Editing a minibinder against an ABM domain-containing protein

The target was an ABM domain-containing protein with this sequence: MPGEVRVLVHQAAYDDEELAAVRAAYHRVSARMAKVPGMLGNELLRSPADPTALVVVSRWRDMAAFRAWEQGAGHKDDTAPLRPYRDSRLDVPFGIYEVDAEY

The starting minibinder had this sequence: SPEENARALSKLIIALELKKKKMKSEKDKRDAQKTIDVMKKAREKGLPADTPVSYARLWLGISPDDEAAAERELRRQ

Computed backbone of the complex, before any changes:
């Protein structure tokens, strides 16, 4: 839907142990995020071309909902399990996009 | 606005520089420095602050207290 927001967080896992840890962290974060107003859902993606690269894509009803969560007191606790696995090969492993068009 | 973007970037650059001094992880220090460099380029080019500021807050651990300390330092400069 136009006006929705997609937030991408790039993650990395360099062996099976880290991959299991990223997956576990993702499920814990998602359980906490399920109750956040304006959160429409999220998904964990793995790159077929680079199996060490993953992305969490969260979907938000609008920018205001994302900003309310970002500025709220609880966001640090919500995302803490995933922070160790952020993909530091990237300069900023984070992206915010507004949906401009959709079919 | 361009003025609001530049101020937000200047504040968060200071916040990251101060926090980087306290970081124990080399991964965290490198990530903080990369983010600082991105913010400096954005400020120079008049680009939006939005993404790197959110990243610093959400993933690099910049707290409201960190931002307040950075604000005080920015005013001293």
């Amino acid at each position: 839907m136009p006006g929705e927001v997609r937030v991408l967080v790039h993650q990395a896992a360099y062996d099976d142990e880290e991959l299991a840890a990223v997956r576990a962290a993702y499920h814990r974060v998602s359980a906490r995020m399920a109750k956040v107003p304006g959160m429409l859902g999220n998904e964990l993606l793995r790159s077929p071309a680079d199996p060490t690269a993953l992305v969490v894509v969260s979907r938000w009803r609008d920018m205001a909902a994302f900003r309310a969560w970002e500025q709220g007191a609880g966001h640090k606790d919500d995302t803490a399990p995933l922070r160790p696995y952020r993909d530091s090969r990237l300069d900023v492993p984070f992206g915010i996009y507004e949906v401009d068009a959709e079919y | 606005s361009p003025e609001e973007n530049a101020r937000a970037l200047s504040k968060l650059i200071i916040a990251l520089e101060l926090k980087k001094k306290k970081m124990k992880s080399e991964k965290d220090k490198r990530d903080a420095q990369k983010t600082i460099d991105v913010m400096k380029k954005a400020r120079e080019k008049g680009l939006p602050a939005d993404t790197p500021v959110s990243y610093a807050r959400l993933w690099l651990g910049i707290s409201p207290d960190d931002e307040a300390a950075a604000e005080r330092e920015l005013r001293r400069q």

All structures and binding outcomes described here were predicted by computation, and none was measured.

Mutant 1. The starting design, which served as the first baseline, received D50M/Y55R in helix 3. Binder D50 had formed a salt bridge with target R67, while binder Y55 had hydrogen-bonded to target R86 and lain against R86, V92, P93 and F94. Predicted binding was much weaker, and both edits were dropped. The mutant could not be placed reliably on the target, so its contacts were unknown. Methionine cannot form a salt bridge, and an arginine at 55 would bring positive charge near target R86 in place of an aromatic ring. Either edit could have been responsible.

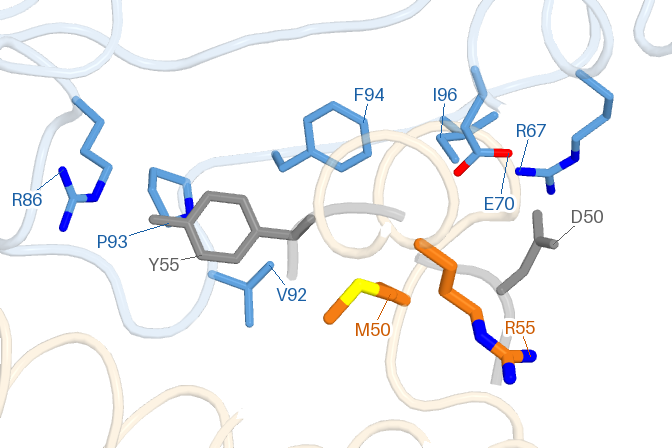
D50M/Y55R is overlaid on the baseline pose near target R67, R86, V92, P93 and F94, with old side chains in gray, new ones in orange and target residues in blue. Dashes in these pictures mark polar contacts in a single prediction; the text follows the consensus of the predictions, so the two can differ.

Mutant 2. W59M replaced a helix 3 tryptophan that had touched target V9, T79, L82, R83 and F94. The calculation strongly favored this mutant, and it became the baseline. The methionine still reached target V9, L82 and R83, but no longer T79 or F94. Among the shifts elsewhere, binder D31 gained a hydrogen bond to target S88 and binder R57 came against target E70, while binder Y55 lost its hydrogen bond to target R86. A slim, flexible, nonpolar side chain may have fitted this site better than a rigid indole, letting the neighboring residues settle even though it covered less of the target itself.

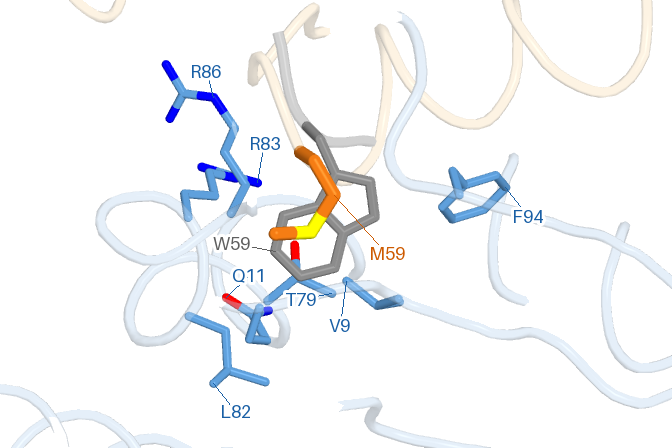
W59M is shown among target V9, T79, L82, R83 and F94.

Mutant 3. The edit L60K changed a helix 3 leucine that had rested against target R86. Predicted binding became far weaker, so the leucine stayed. No dependable bound arrangement emerged. Charge repulsion was a plausible cause, since a nonpolar side chain can lie along an arginine, whereas lysine brings a positive charge of its own.

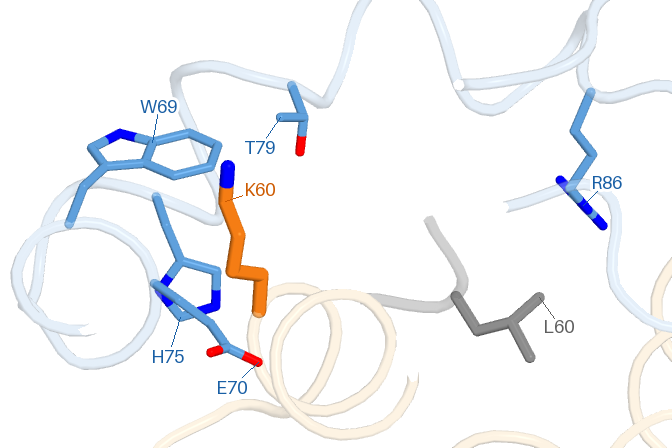
L60K is superimposed on the baseline pose, with target W69, E70, H75, T79 and R86.

Mutant 4. G61R altered the loop after helix 3, where the glycine had only grazed target K76 and R83. This mutant was heavily disfavored by the calculation and was set aside. Its position on the target was uncertain, which left the reason open. A long, positive side chain may have been crowded or repelled by those basic target residues, or the loop may have needed backbone angles that glycine adopts most easily.

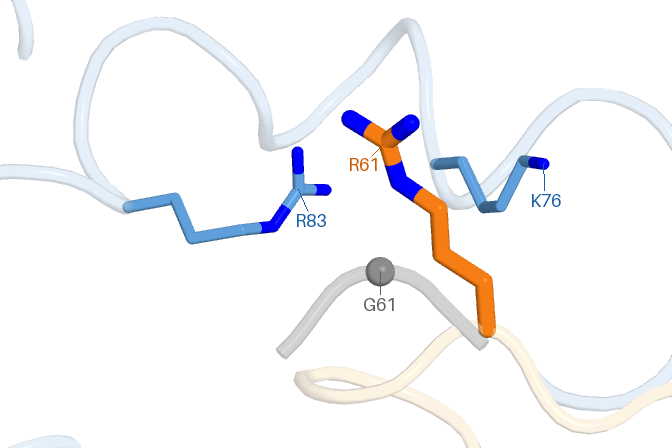
G61R is shown with target K76 and R83.

Mutant 5. The edits L18K/L58I/L60F were made together. Binder L18, in helix 1, had made no lasting contact with the target, and binder L60 had touched target R86. Binder L58 had nestled against target F66, W69, H75 and F94, with backbone hydrogen bonds to T79 and R83. Predicted binding was stronger, and all three edits entered the baseline. Binder I58 kept those hydrogen bonds and the contacts with target F66, W69 and F94, while exchanging H75 for E70 and T79. Binder F60 lay against target R86, and binder K18 remained out of steady contact. In helix 2, K34 met target D91, and binder K27 gained a hydrogen bond to target S88, although its charge now sat close to that of R86. Isoleucine may have suited the shape of the aromatic patch, and a phenyl ring can interact well with arginine, but no edit was tested alone.

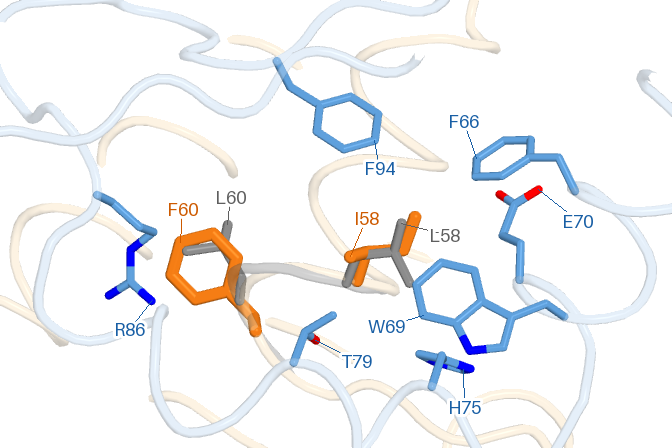
L58I/L60F is shown with target F66, W69, E70, H75, T79, R86 and F94.

Mutant 6. K20L/S63D changed a helix 1 lysine that had no persistent target contact and a loop serine that had just brushed target H75 and K76. The calculation favored the pair, and both were carried forward. Binder D63 now leaned on target K76 and formed a salt bridge with it. Binder L20 found no steady partner, and binder M59 lost touch with target L82. The new charge pair was the likeliest explanation, although a contribution from K20L could not be excluded.

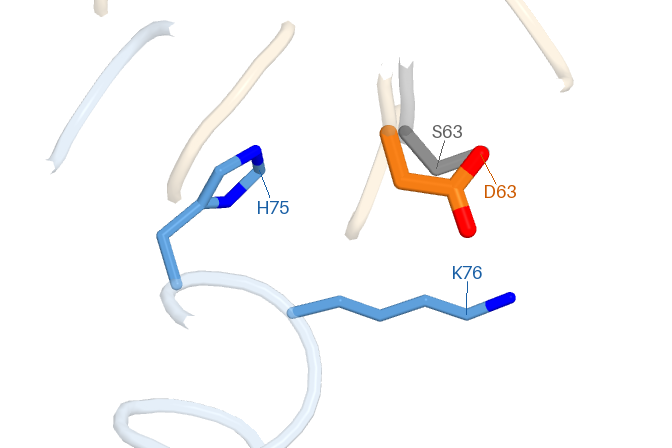
S63D is shown beside target H75 and K76.

Mutant 7. The next edits were R7H/T51E/S54G. Binder R7, in helix 1, had not engaged the target. In helix 3, T51 and S54 had both touched target F94, and the serine had also hydrogen-bonded to target R67 and E70. Predicted binding was about the same, and the baseline was kept. Binder E51 reached target G95 and I96 and hydrogen-bonded to the I96 backbone, while binder G54 only skimmed target E70 and F94. Binder H7 made no stable contact. Binder V38 met target D91 and binder M59 regained target L82, but binder Y55 slipped off target V92. Gains around position 51 may have offset losses at 54.

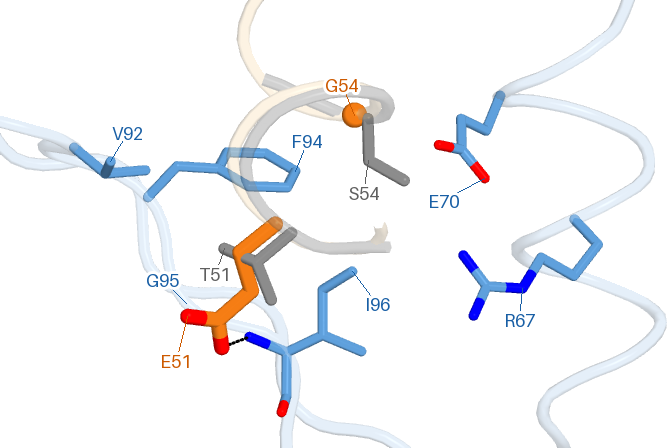
T51E/S54G is shown with target R67, E70, V92, F94, G95 and I96.

Mutant 8. T51E/S54G was applied without the helix 1 edit, again replacing the threonine on target F94 and the serine bonded to target R67 and E70. The calculation showed no clear preference, so neither edit was retained. Binder E51 and G54 made the same contacts as in mutant 7. The comparison suggested that R7H had mattered little and that the balance lay within helix 3.

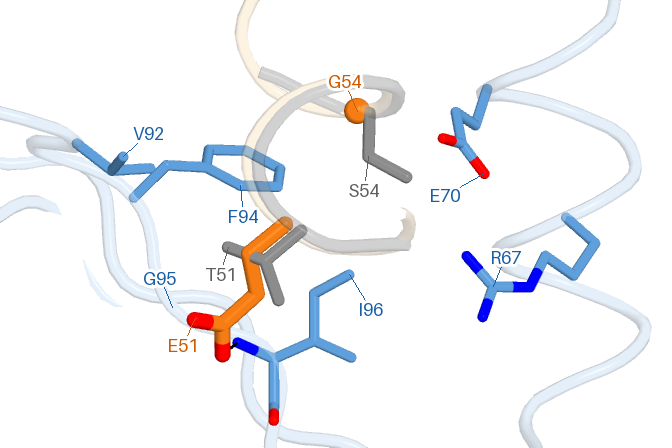
The T51E/S54G pair is drawn near target R67, E70, F94 and I96.

Mutant 9. T51E alone replaced the threonine that had touched target F94. Predicted binding was essentially unchanged, and T51 remained in the baseline. The glutamate again lay against target G95 and I96 and bonded to the I96 backbone, and binder M59 recovered target L82. With binder S54 still present, trading the F94 contact for these appeared to be an even exchange. An added hydrogen bond need not be a net gain, because both partners must give up water to form it.

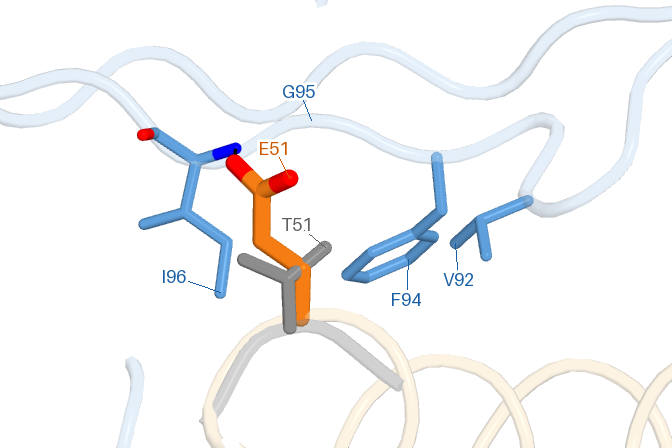
T51E is shown next to target V92, F94, G95 and I96.

Mutant 10. D28V/S54N/D63E changed three polar binder residues. D28 in helix 2 had formed a salt bridge with target R86, the serine had bonded to target R67 and E70, and the loop aspartate had paired with target K76. The calculation strongly disfavored the combination, which was discarded. There was no trustworthy complex to inspect. Valine removed a charge partner for R86, asparagine may have been too large for the serine's place, and glutamate kept its charge but altered its reach. Their separate effects could not be told apart.

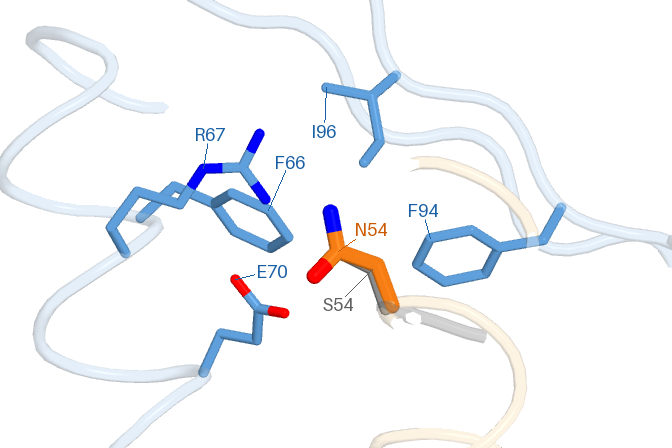
S54N is laid over the baseline pose near target F66, R67, E70, F94 and I96.

Mutant 11. D50F/P64D replaced the aspartate paired with target R67 and a helix 4 proline that had sat against target G72 and A73. Much weaker predicted binding followed, and the baseline stood. Binder F50 touched target M63, R67 and I96 but could not form the salt bridge, and binder D64 made only glancing contact with target Q71. The new nonpolar contacts apparently did not make up for losing the charge pair, the proline's fit, or both. As in mutant 1, a second edit obscured the importance of D50 itself.

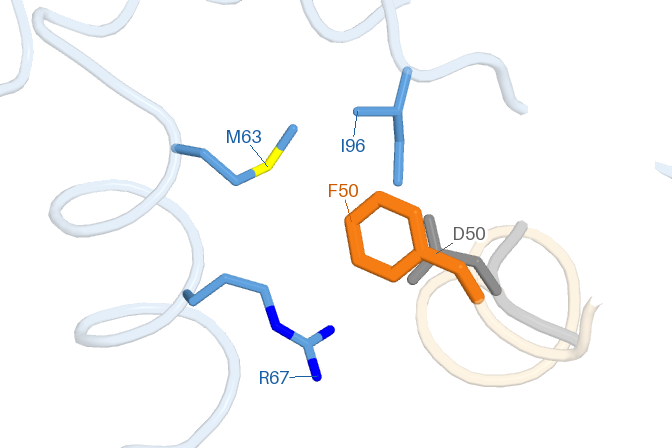
D50F is shown with target M63, R67 and I96.

Mutant 12. S54G by itself removed the side chain that had hydrogen-bonded to target R67 and E70 and touched F94. Predicted binding was far weaker, and the serine was kept. The model found no convincing placement for this mutant. The same glycine had been tolerated in mutants 7 and 8, both of which carried T51E. The hold of binder E51 on target I96 probably compensated for the missing serine bonds, so an edit that looked neutral alone mattered in another background.

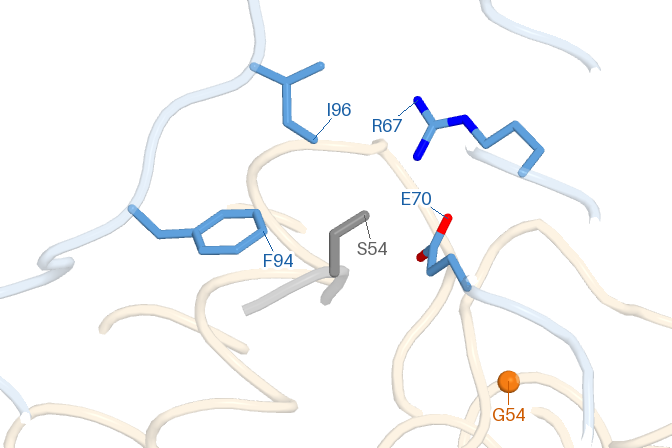
S54G is overlaid on the baseline pose beside target R67, E70, F94 and I96.

Mutant 13. K34S/D66L edited helices 2 and 4. Binder K34 had hydrogen-bonded to the backbone of target S88 and lain against D91, whereas binder D66 had scarcely reached target K76. The pair was sharply disfavored by the calculation and was not adopted. Binder S34 hardly touched target D91, and binder L66 had no lasting contact. Farther away, binder M59 lost a backbone hydrogen bond to target R86, and binder P64 left target G72 and A73. Serine was probably too short to stand in for lysine, though removing a negative charge near target K76 may also have loosened the helix 4 side.

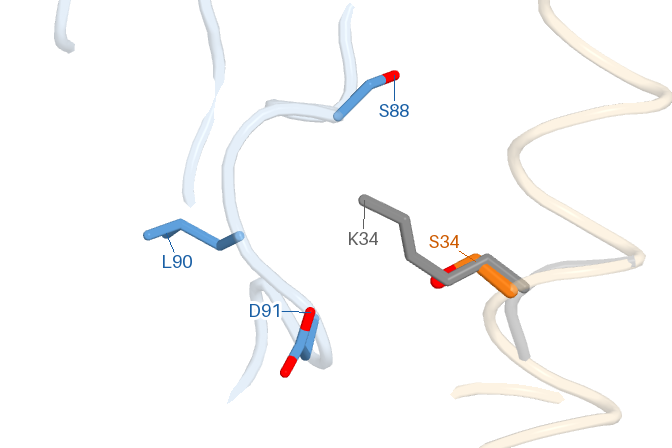
K34S is shown near target S88, L90 and D91.

Mutant 14. A6F/K21P changed two helix 1 residues, neither of which had been in steady contact with the target. Predicted binding stayed roughly level, and the edits were left out. The new residues did not engage the target either, which probably explained the indifference. Proline usually disrupts a helix, however, and this outcome did not establish that the binder would fold equally well.

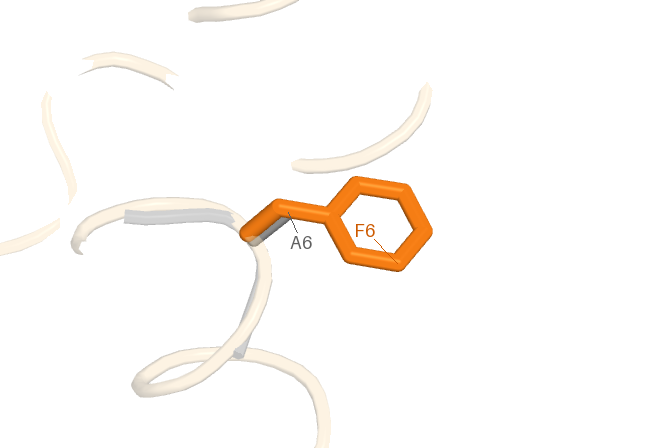
A6F is shown with no target residue close enough to draw.

Mutant 15. D31Y/I58H altered helices 2 and 3. Binder D31 had formed a salt bridge with target R86 and a hydrogen bond with S88, and binder I58 had fitted against target F66, W69, E70, T79 and F94. The calculation disfavored this mutant by a wide margin, leaving the baseline in place. No reliable binding geometry was obtained. Tyrosine would remove the charge pairing, and histidine would put a polar ring on a largely nonpolar patch that had accepted leucine and isoleucine. Either might have been enough.

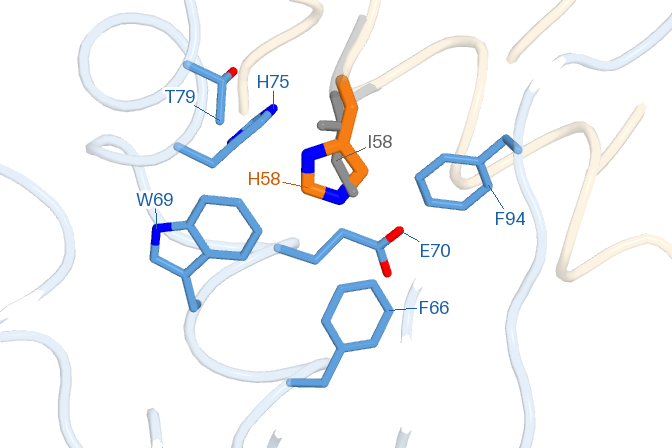
I58H is shown among target F66, W69, E70, H75, T79 and F94.

Mutant 16. S54V put valine in place of the serine that had bonded to target R67 and E70 and touched F94. Predicted binding was much weaker, and the edit was rejected. The valine pressed against target F66, E70, F94 and I96 without the serine's hydrogen bonds. Binder Y55 lost contact with target R86, and binder I58 lost both its packing and its backbone hydrogen bond with target T79. The branched side chain may have displaced helix 3, and its wider nonpolar contact apparently could not replace the hydroxyl.

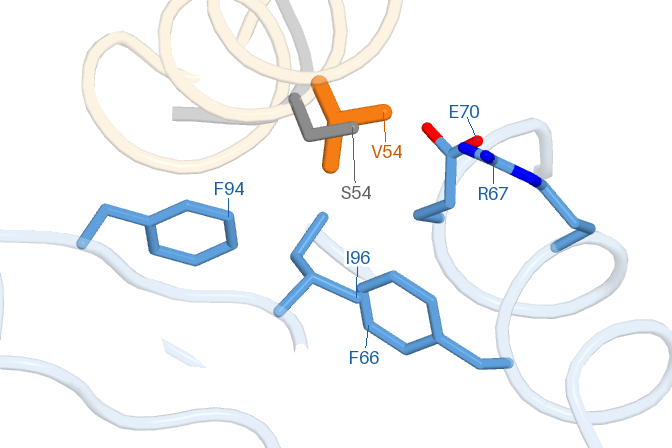
S54V is shown with target F66, R67, E70, F94 and I96.

The best design overall was mutant 6, which carried L18K/K20L/L58I/W59M/L60F/S63D and had far stronger predicted binding than the start. Its sequence was: SPEENARALSKLIIALEKKLKKMKSEKDKRDAQKTIDVMKKAREKGLPADTPVSYARIMFGIDPDDEAAAERELRRQ

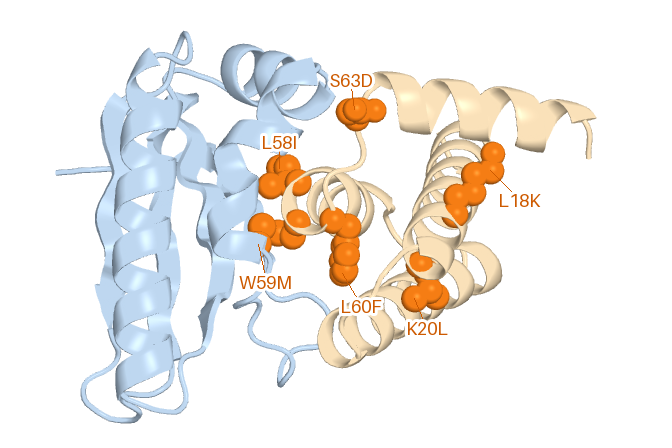
The whole final complex is shown with the target in pale blue, the binder in pale orange and the side chains that differ from the start as orange spheres.

Taken together, the predictions favored a nonpolar center on binder helix 3. Methionine in place of tryptophan at 59, against target V9 and R83, was the only gain traced to a single edit. Around it, the favored design had an aliphatic residue at 58 against target F66, W69 and F94, tyrosine at 55 over target V92, P93 and F94, and a nonpolar or aromatic residue at 60 on target R86. At 54, the calculation preferred a small, hydrogen-bonding serine facing target R67 and E70, and it tolerated glycine only alongside T51E.

At the rim, the predictions favored complementary charges: binder D28 and D31 with target R86, binder D50 with target R67, binder D63 with target K76, and binder R57 with target E70. The favored design also kept the long binder K34 reaching target S88 and D91, and binder P64 against target G72 and A73, although none of these rim positions was tested alone. The calculation disfavored new positive charge at binder 60 or 61, valine at 54, and combinations that removed salt bridges or put polar residues into the nonpolar center. The helix 1 edits made no steady target contacts and showed no benefit of their own.